# Side-chain substitutions in a minibinder against translin

Our target was translin from the Parcubacteria group.

Target sequence: MIGKSNEALHHAKRVIFALHRDNAAEAKEKLNFAESLLSDLRKTHQKDSKMMHEGAFLAALEEYVEAKLFFDFVTVGKIGEVKNLTVDGEVYLAGLCDVPGELYRFAIKAATNRDIKTVKKCADMAQEIIGELIEFNLTSYLRTKLDQAKQAVHKLEQVVYEVSLRA

Starting minibinder sequence: MIEEFKRRAREMEEKLKDDSILSIVLRQELSSVKNVLREAEEAIEEGDEEAEELVRYAARKLDRIYKAFKKLYPVILRRKEREEAASN

A model of the two together, with the target as the first chain:
């Protein structure tokens, strides 16, 4: 279980790396590998206690959610549900909170390429994420992730300001 | 029992079809409960003693989701109204 969870985590991280390198084909391939591994793990360990989902498996699920949501943003321009795996809302929220950091990184690259439209799209999505998540009154682990996401949004807003000065 | 839980989940889903992050998160939770209910149905068909535990687990999850839904659905509605006003 732990070995396959770490492999799925690795594939999810590779999705994110591929997206930052504009390689959607590799991103899709690695996303499919992560999905298959996590699906197989859930099927094999379905009857284990809920505590089996708090360790390496949960870490891999969270990274997969982040990768999936970021993939959808890059390829379709929207963020939606995770339907190919069973994912609890708390895991979805944890993955979603990591997306603003990736949106910031993506916007920096877009700004260096003078792609103002993409910078704006990244900022709008990151701001929407934070604005909606405030309503959940997140605590503990998720509150820490929300606070980190807010920092990423502030940095991203600075990028937007800087590119507006050069327009 | 399972059919009632499935009905409650569907009722909430019908009100959460918009693309807001709030609705997406709630739908994600409802999808998870529906999967547990499917597993419970399979366990019942197989005579698996774990079926009762799966049903209790699904019931607890559904109660948490309903509480969140009651709190957040007014927020979702006000947001939709503001967006409609801004578009006019």
């Amino acid at each position: 279980m732990i070995g396959k969870s770490n492999e799925a985590l690795h594939h999810a991280k590779r999705v994110i790396f591929a997206l930052h390198r504009d390689n959607a084909a590799e991103a899709k391939e690695k996303l499919n590998f992560a999905e298959s591994l996590l699906s197989d793990l859930r099927k094999t360990h379905q009857k284990d206690s809920k505590m089996m989902h708090e360790g390496a498996f949960l870490a891999a699920l969270e990274e997969y959610v982040e990768a999936k949501l970021f993939f959808d943003f890059v390829t379709v321009g929207k963020i939606g549900e995770v339907k190919n795996l069973t994912v609890d809302g708390e895991v979805y929220l944890a993955g979603l909170c990591d997306v603003p950091g990736e949106l910031y990184r993506f916007a920096i690259k877009a700004a260096t390429n003078r792609d103002i439209k993409t910078v704006k799209k990244c900022a709008d999505m990151a701001q929407e994420i934070i604005g909606e998540l405030i309503e959940f009154n997140l605590t503990s682990y998720l509150r820490t992730k929300l606070d980190q996401a807010k920092q990423a949004v502030h940095k991203l807003e600075q990028v937007v300001y800087e590119v507006s000065l050069r327009a | 029992m399972i059919e009632e839980f499935k009905r409650r989940a569907r009722e909430m889903e019908e009100k959460l079809k918009d693309d807001s992050i709030l609705s997406i998160v709630l739908r994600q939770e409802l999808s998870s409960v529906k999967n547990v209910l499917r597993e419970a149905e399979e366990a019942i068909e197989e005579g698996d003693e774990e079926a009762e535990e799966l049903v209790r687990y699904a019931a607890r999850k559904l109660d948490r989701i309903y509480k969140a839904f009651k709190k957040l659905y007014p927020v979702i509605l006000r947001r939709k109204e503001r967006e409609e006003a801004a578009s006019n």

All structures and outcomes described here came from computation, and none was measured in an experiment.

## Q28E and E50V

We begin with Q28E and E50V, which together lowered predicted affinity. In the binder's second helix, Q28 had hydrogen-bonded to the backbone of target V82 and V87 and rested against V82 and Y92. Glutamate kept only the bond to V82, perhaps because it lacks glutamine's donor group. In the third helix, valine gave up E50's contact with target K47. Either loss could have mattered, and the starting design remained the running best.

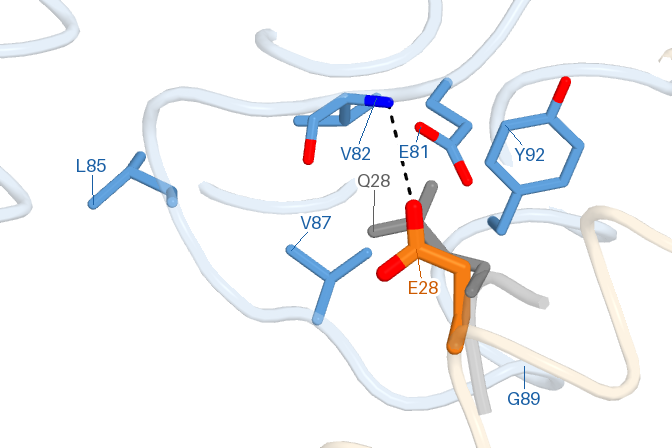
Q28E is shown near target V82, V87 and Y92, with the old side chain gray, the new one orange and target residues blue. These views use one predicted model apiece and draw its polar contacts as dashes; some don't hold up in repeat predictions, and the text doesn't count them.

## R79K

With R79K, predicted affinity stayed about level. Lysine, in the third helix, lay against target E132 and formed a salt bridge with it, just as arginine had. Either positive side chain apparently served, and the substitution was not kept.

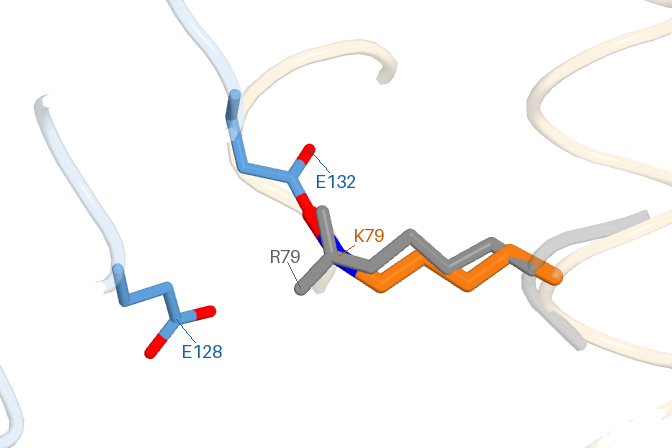
R79K is shown with target E128 and E132.

## I21N

I21N was predicted to weaken binding sharply. Early in the second helix, isoleucine had leaned on target E128 and E132. Asparagine touched L96 and E132 and hydrogen-bonded to the latter, but binder L22 lost its backbone bond to E132, and binder Q28 lost contacts with target V82 and V87. New hydrogen bonds were seemingly poor payment for a hydrophobic side chain that helped seat the helix.

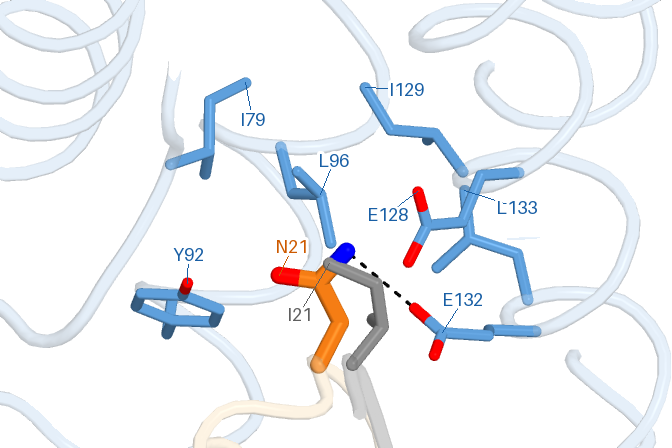
I21N is shown among target L96, E128, I129 and E132.

## L22Y and R27M

The next design, L22Y with R27M, came out far behind in the prediction. Binder L22 had nestled against target E132, E135 and F136, and tyrosine no longer reached E135. Further along the second helix, methionine only grazed target E81, with which arginine had formed a salt bridge. A poorly fitting ring and a missing charge were both plausible causes, and neither substitution was kept.

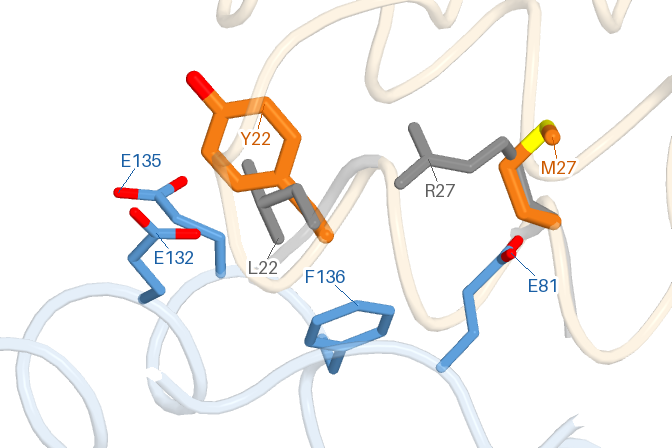
L22Y and R27M are shown with target E81, E132, E135 and F136.

## I21Y, L22Y, E29A and K61I

Combining I21Y, L22Y, E29A and K61I made a design that underperformed badly in silico. It could not be placed on the target reliably, so we cannot describe its contacts. Rings replaced the aliphatic pair beside target E132, and isoleucine removed the charge that binder K61 had offered target D88. Alanine removed a negative charge near D88, but any benefit was hidden.

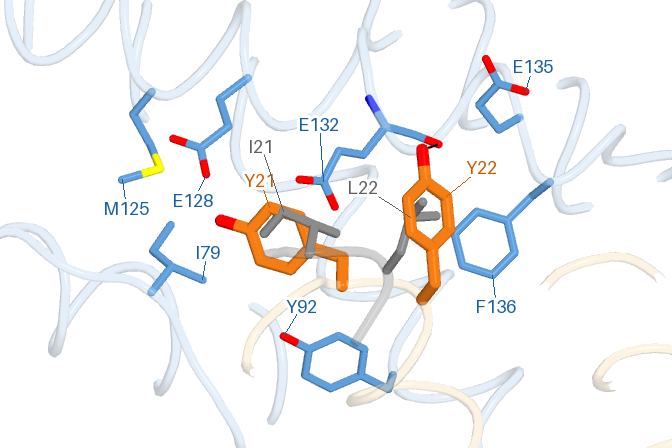
I21Y and L22Y are shown near target E128, E132, E135 and F136.

## N35L and Y57W

N35L and Y57W left predicted binding essentially unchanged. In the second helix, leucine still touched target T86 but could not keep asparagine's hydrogen bond, while binder S32 gained bonds to the backbone of target V87 and D88. In the third helix, Y57 had only brushed D88, and tryptophan found no lasting partner. The bond to T86 looked replaceable, and the running best stood.

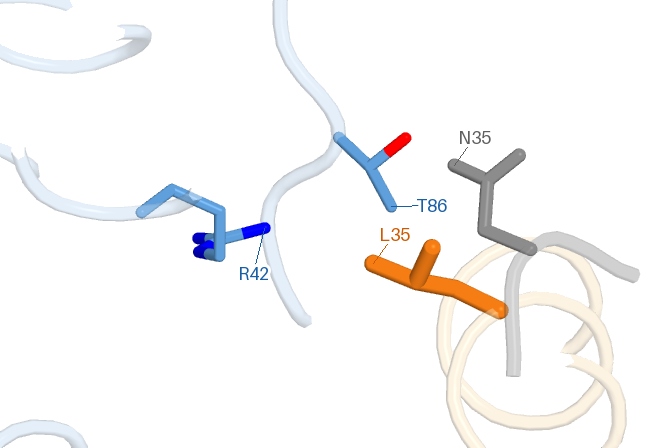
N35L is shown with target R42 and T86.

## S20R, I24Q, E39T and V75H

Predicted affinity fell steeply with S20R, I24Q, E39T and V75H. There were new contacts: arginine, in the loop before the second helix, formed a salt bridge with target E132, and threonine met target Q46 and K47. However, glutamine at binder position 24 traded isoleucine's contact with target Y92 for a bond to the backbone of I79, and histidine lost valine's contact with target E135. The lost nonpolar packing may have outweighed the gains, though no single substitution could be blamed.

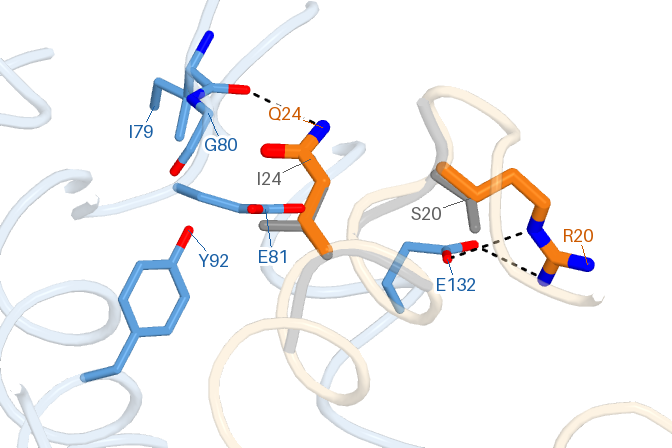
I24Q and S20R are shown with target I79, G80, E81, Y92 and E132.

## R27K

R27K ran about even with the running best in the prediction. Lysine preserved both the close contact and the salt bridge with target E81. As at binder position 79, the charge seemed to matter more than which residue carried it, and arginine stayed.

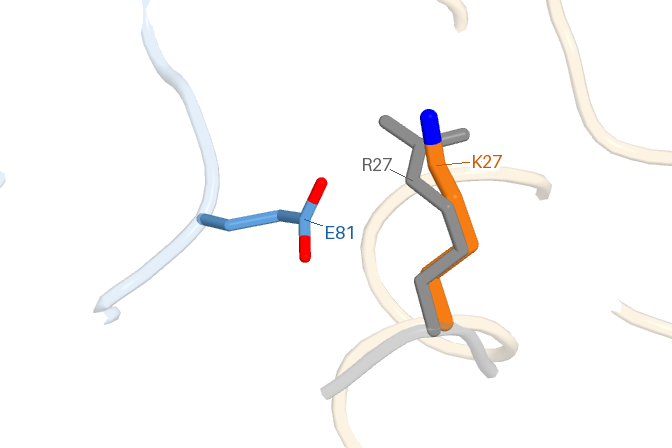
R27K is shown beside target E81.

## R60Y and L72H

R60Y and L72H, both in the third helix, underperformed in silico. Binder position 60 had no stable target contact before or after. L72 had covered target E135 and F136, whereas histidine bonded to the backbone of E135 and let go of F136, and binder V75 also slipped off E135. Losing hydrophobic contact with the phenylalanine seemed the likelier cause, although it was not tested alone.

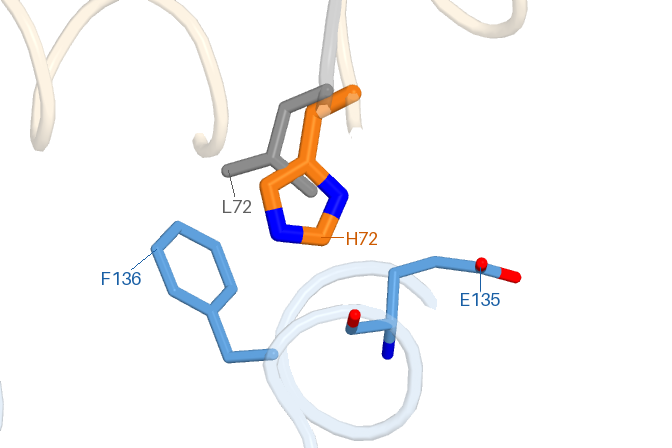
L72H is shown with target E135 and F136.

## A43L

A43L was predicted to strengthen binding. Alanine, late in the second helix, had made no lasting contact with the target, but the longer leucine reached target K47. Lysine has a stretch of hydrocarbon beneath its charged tip, and leucine probably gained by lying against it. This design became the running best.

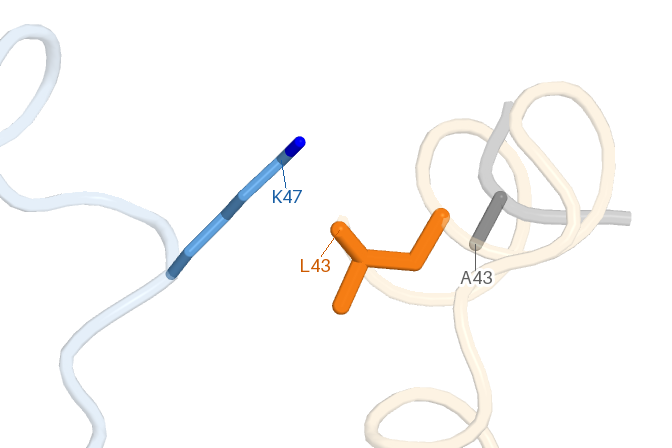
A43L is shown beside target K47.

## I24Y, N35E, K61Y and R79Y

Against that new running best, I24Y, N35E, K61Y and R79Y came out behind in the prediction. Tyrosine at binder position 24 kept target E81 and Y92, lost G80 and bonded to the backbone of V82. The other substitutions abandoned their target partners: N35's hydrogen bond to T86 disappeared, as did the salt bridges from K61 to D88 and from R79 to E132 and E135. The binder also shifted. Removing positive charges from an acidic surface was a reasonable suspect, and the set was dropped.

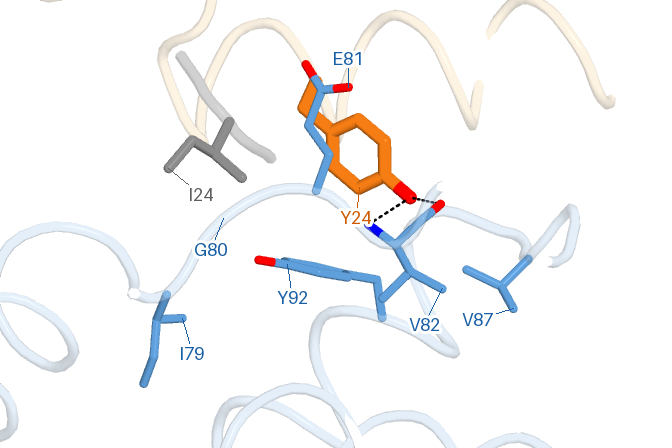
I24Y is shown with target G80, E81, V82 and Y92.

## K71R and V75I

For K71R with V75I, predicted affinity hardly moved. In the third helix, K71 had only skimmed target E135 and N137, and arginine made a hydrogen bond to the backbone of E135. Isoleucine rested on E135 as valine had. The pair was tolerated but did not displace the running best.

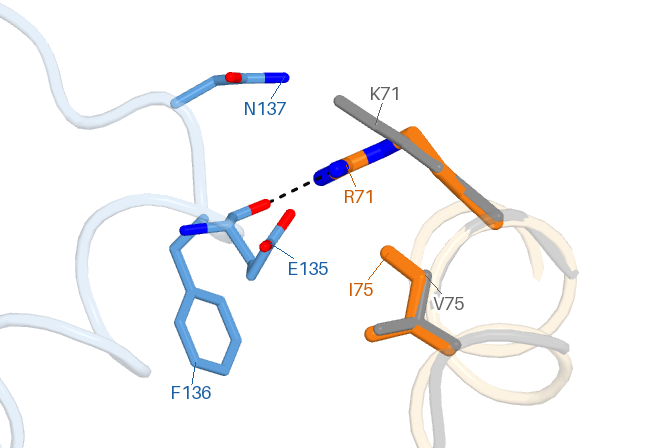
K71R and V75I are shown with target E135, F136 and N137.

## E53R, I65T, K71R and V75I

When E53R and I65T joined K71R and V75I, the design outperformed the running best in silico. Binder R71 and I75 met target E135 as in the previous design. Arginine at binder position 53 reached target S49, where glutamate had no steady partner, and nearby binder Y57 settled against target M52. Binder position 65 stayed out of contact.

Because K71R and V75I had been neutral by themselves, the gain presumably needed E53R, I65T or both. All four substitutions were carried forward in the new running best.

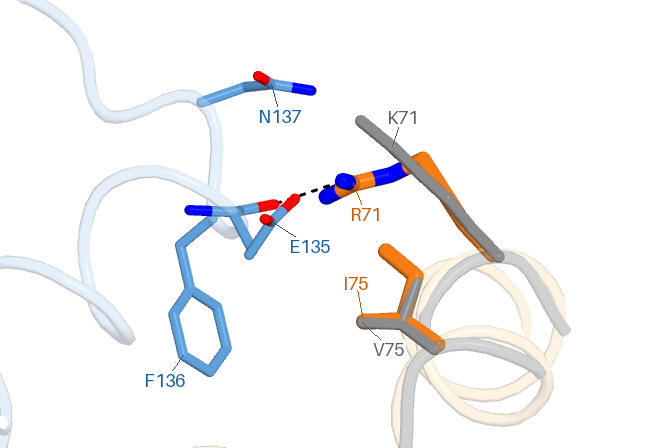
K71R and V75I are shown beside target E135, F136 and N137.

## S20K and Y57I

S20K with Y57I made no appreciable difference to predicted binding. Lysine in the binder's loop formed a salt bridge with target E132, which serine had scarcely reached, while isoleucine lost tyrosine's contact with target M52. The effects may have cancelled, or both may have been small. Neither substitution was kept.

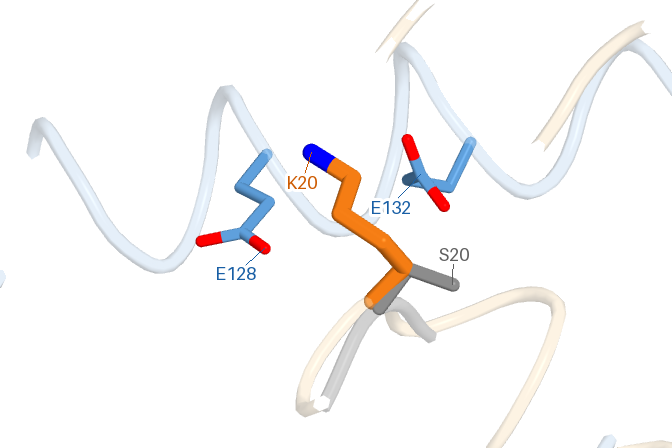
S20K is shown with target E128 and E132.

## L22F and L54M

Predicted affinity fell with L22F and L54M. Phenylalanine kept the backbone bond to target E132 and the contact with F136, but lost leucine's fit against E132 and E135. Binder position 54 had no steady contact either way, though its neighbors R53 and Y57 came away from target S49 and M52. Together with the tyrosine designs, this suggested that a ring fitted poorly at binder position 22, although none was tested there alone.

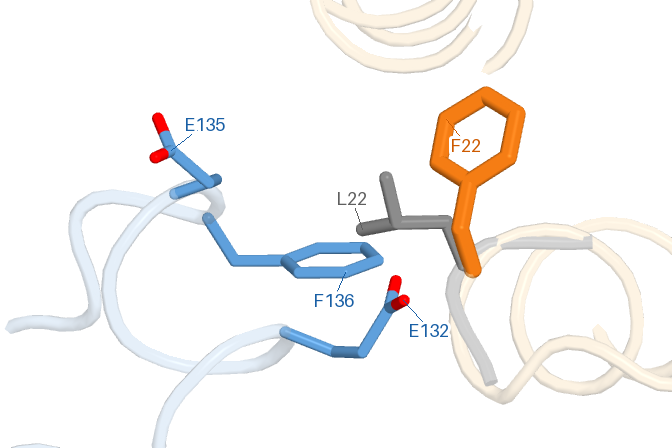
L22F is shown with target E132, E135 and F136.

## E49P

E49P neither gained nor lost much ground in the prediction. Binder position 49 sat at the start of the third helix, where proline is often tolerated, and neither residue held on to the target. Binder Y57 lost its contact with target M52 at little apparent cost. The running best stayed as it was.

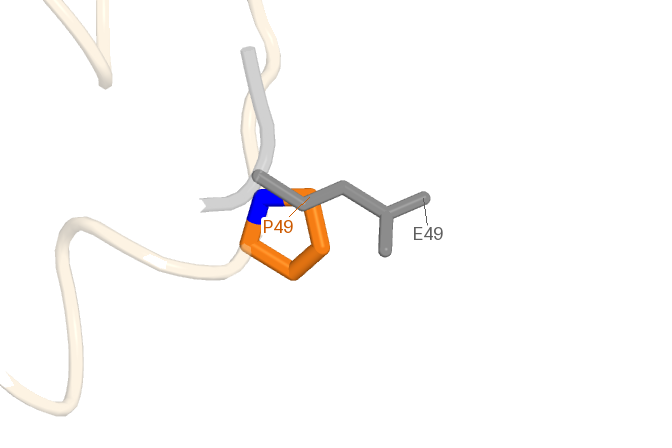
E49P is shown with no target residue close enough to be drawn.

## E39I and L43E

E39I with L43E performed much like the running best in silico. Isoleucine exchanged E39's salt bridge with target R42 for contact with target Q46. Glutamate at binder position 43 still lay along target K47 and added a salt bridge, so leucine was apparently not the only way to engage that lysine. Binder N35 meanwhile lost its hydrogen bond to target T86. The pair was not carried forward.

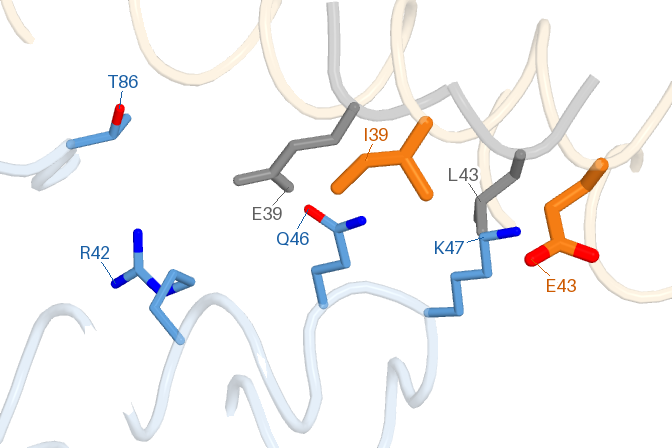
E39I and L43E are shown with target R42, Q46, K47 and T86.

## N35A and E39V

With N35A and E39V, predicted affinity rose. Alanine gave up the hydrogen bond to target T86 and kept only a faint contact. Valine lost the salt bridge with target R42 but fitted against target Q46 and K47, and binder E42 gained a salt bridge with K47. Smaller side chains may have let this stretch of the second helix sit more snugly, though their contributions were not separated. Both were kept in the running best.

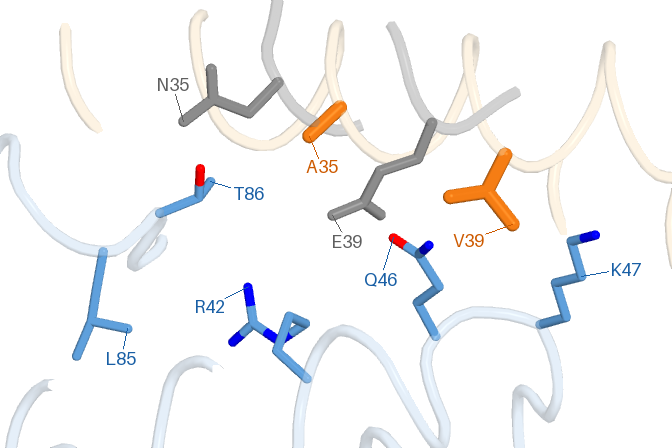
E39V and N35A are shown with target R42, Q46, K47 and T86.

## What the predictions favored

The best design overall carried N35A, E39V, A43L, E53R, I65T, K71R and V75I. It came out far ahead of the starting design in the prediction, with a confidently modelled interface.

Final sequence: MIEEFKRRAREMEEKLKDDSILSIVLRQELSSVKAVLRVAEELIEEGDEEAERLVRYAARKLDRTYKAFKRLYPIILRRKEREEAASN

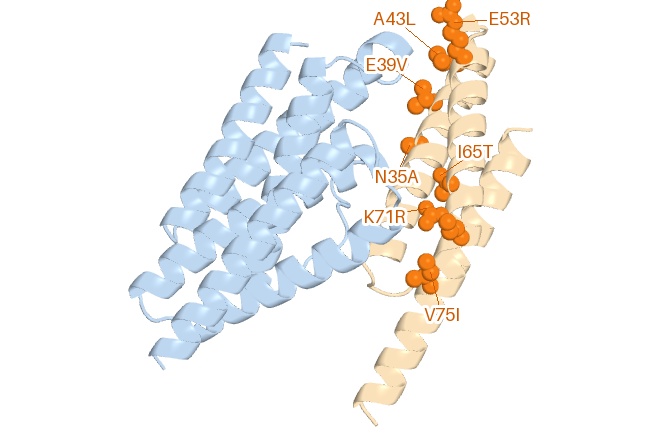
The whole final complex is shown with the target pale blue, the binder pale orange and the side chains that differ from the start as orange spheres.

So what did this target want? The predictions favored aliphatic side chains at the heart of the interface. Binder I21 met target I129 and E132, I24 and V25 met Y92, and L22, V25 and L72 gathered around F136. Beside them, a neutral glutamine at binder position 28 bonded to the target's V82 backbone.

Around that core, they favored positive charges facing the target's acidic residues: binder position 27 opposite E81, 61 opposite D88, and 79 opposite E132 and E135. Lysine served about as well as arginine at 27 and 79. The favored designs also built up contact with target Q46 and K47, through valine at binder position 39 and leucine at 43, with binder E42 and E46 supplying salt bridges to K47.

The clearest thing to avoid was asparagine at binder position 21. With less certainty, because the substitutions came in groups, the predictions also argued against rings at binder position 22, polar or aromatic replacements at 24 and 72, glutamate at 28, and removing the positive charges. An extra hydrogen bond did not appear to make up for lost hydrophobic fit.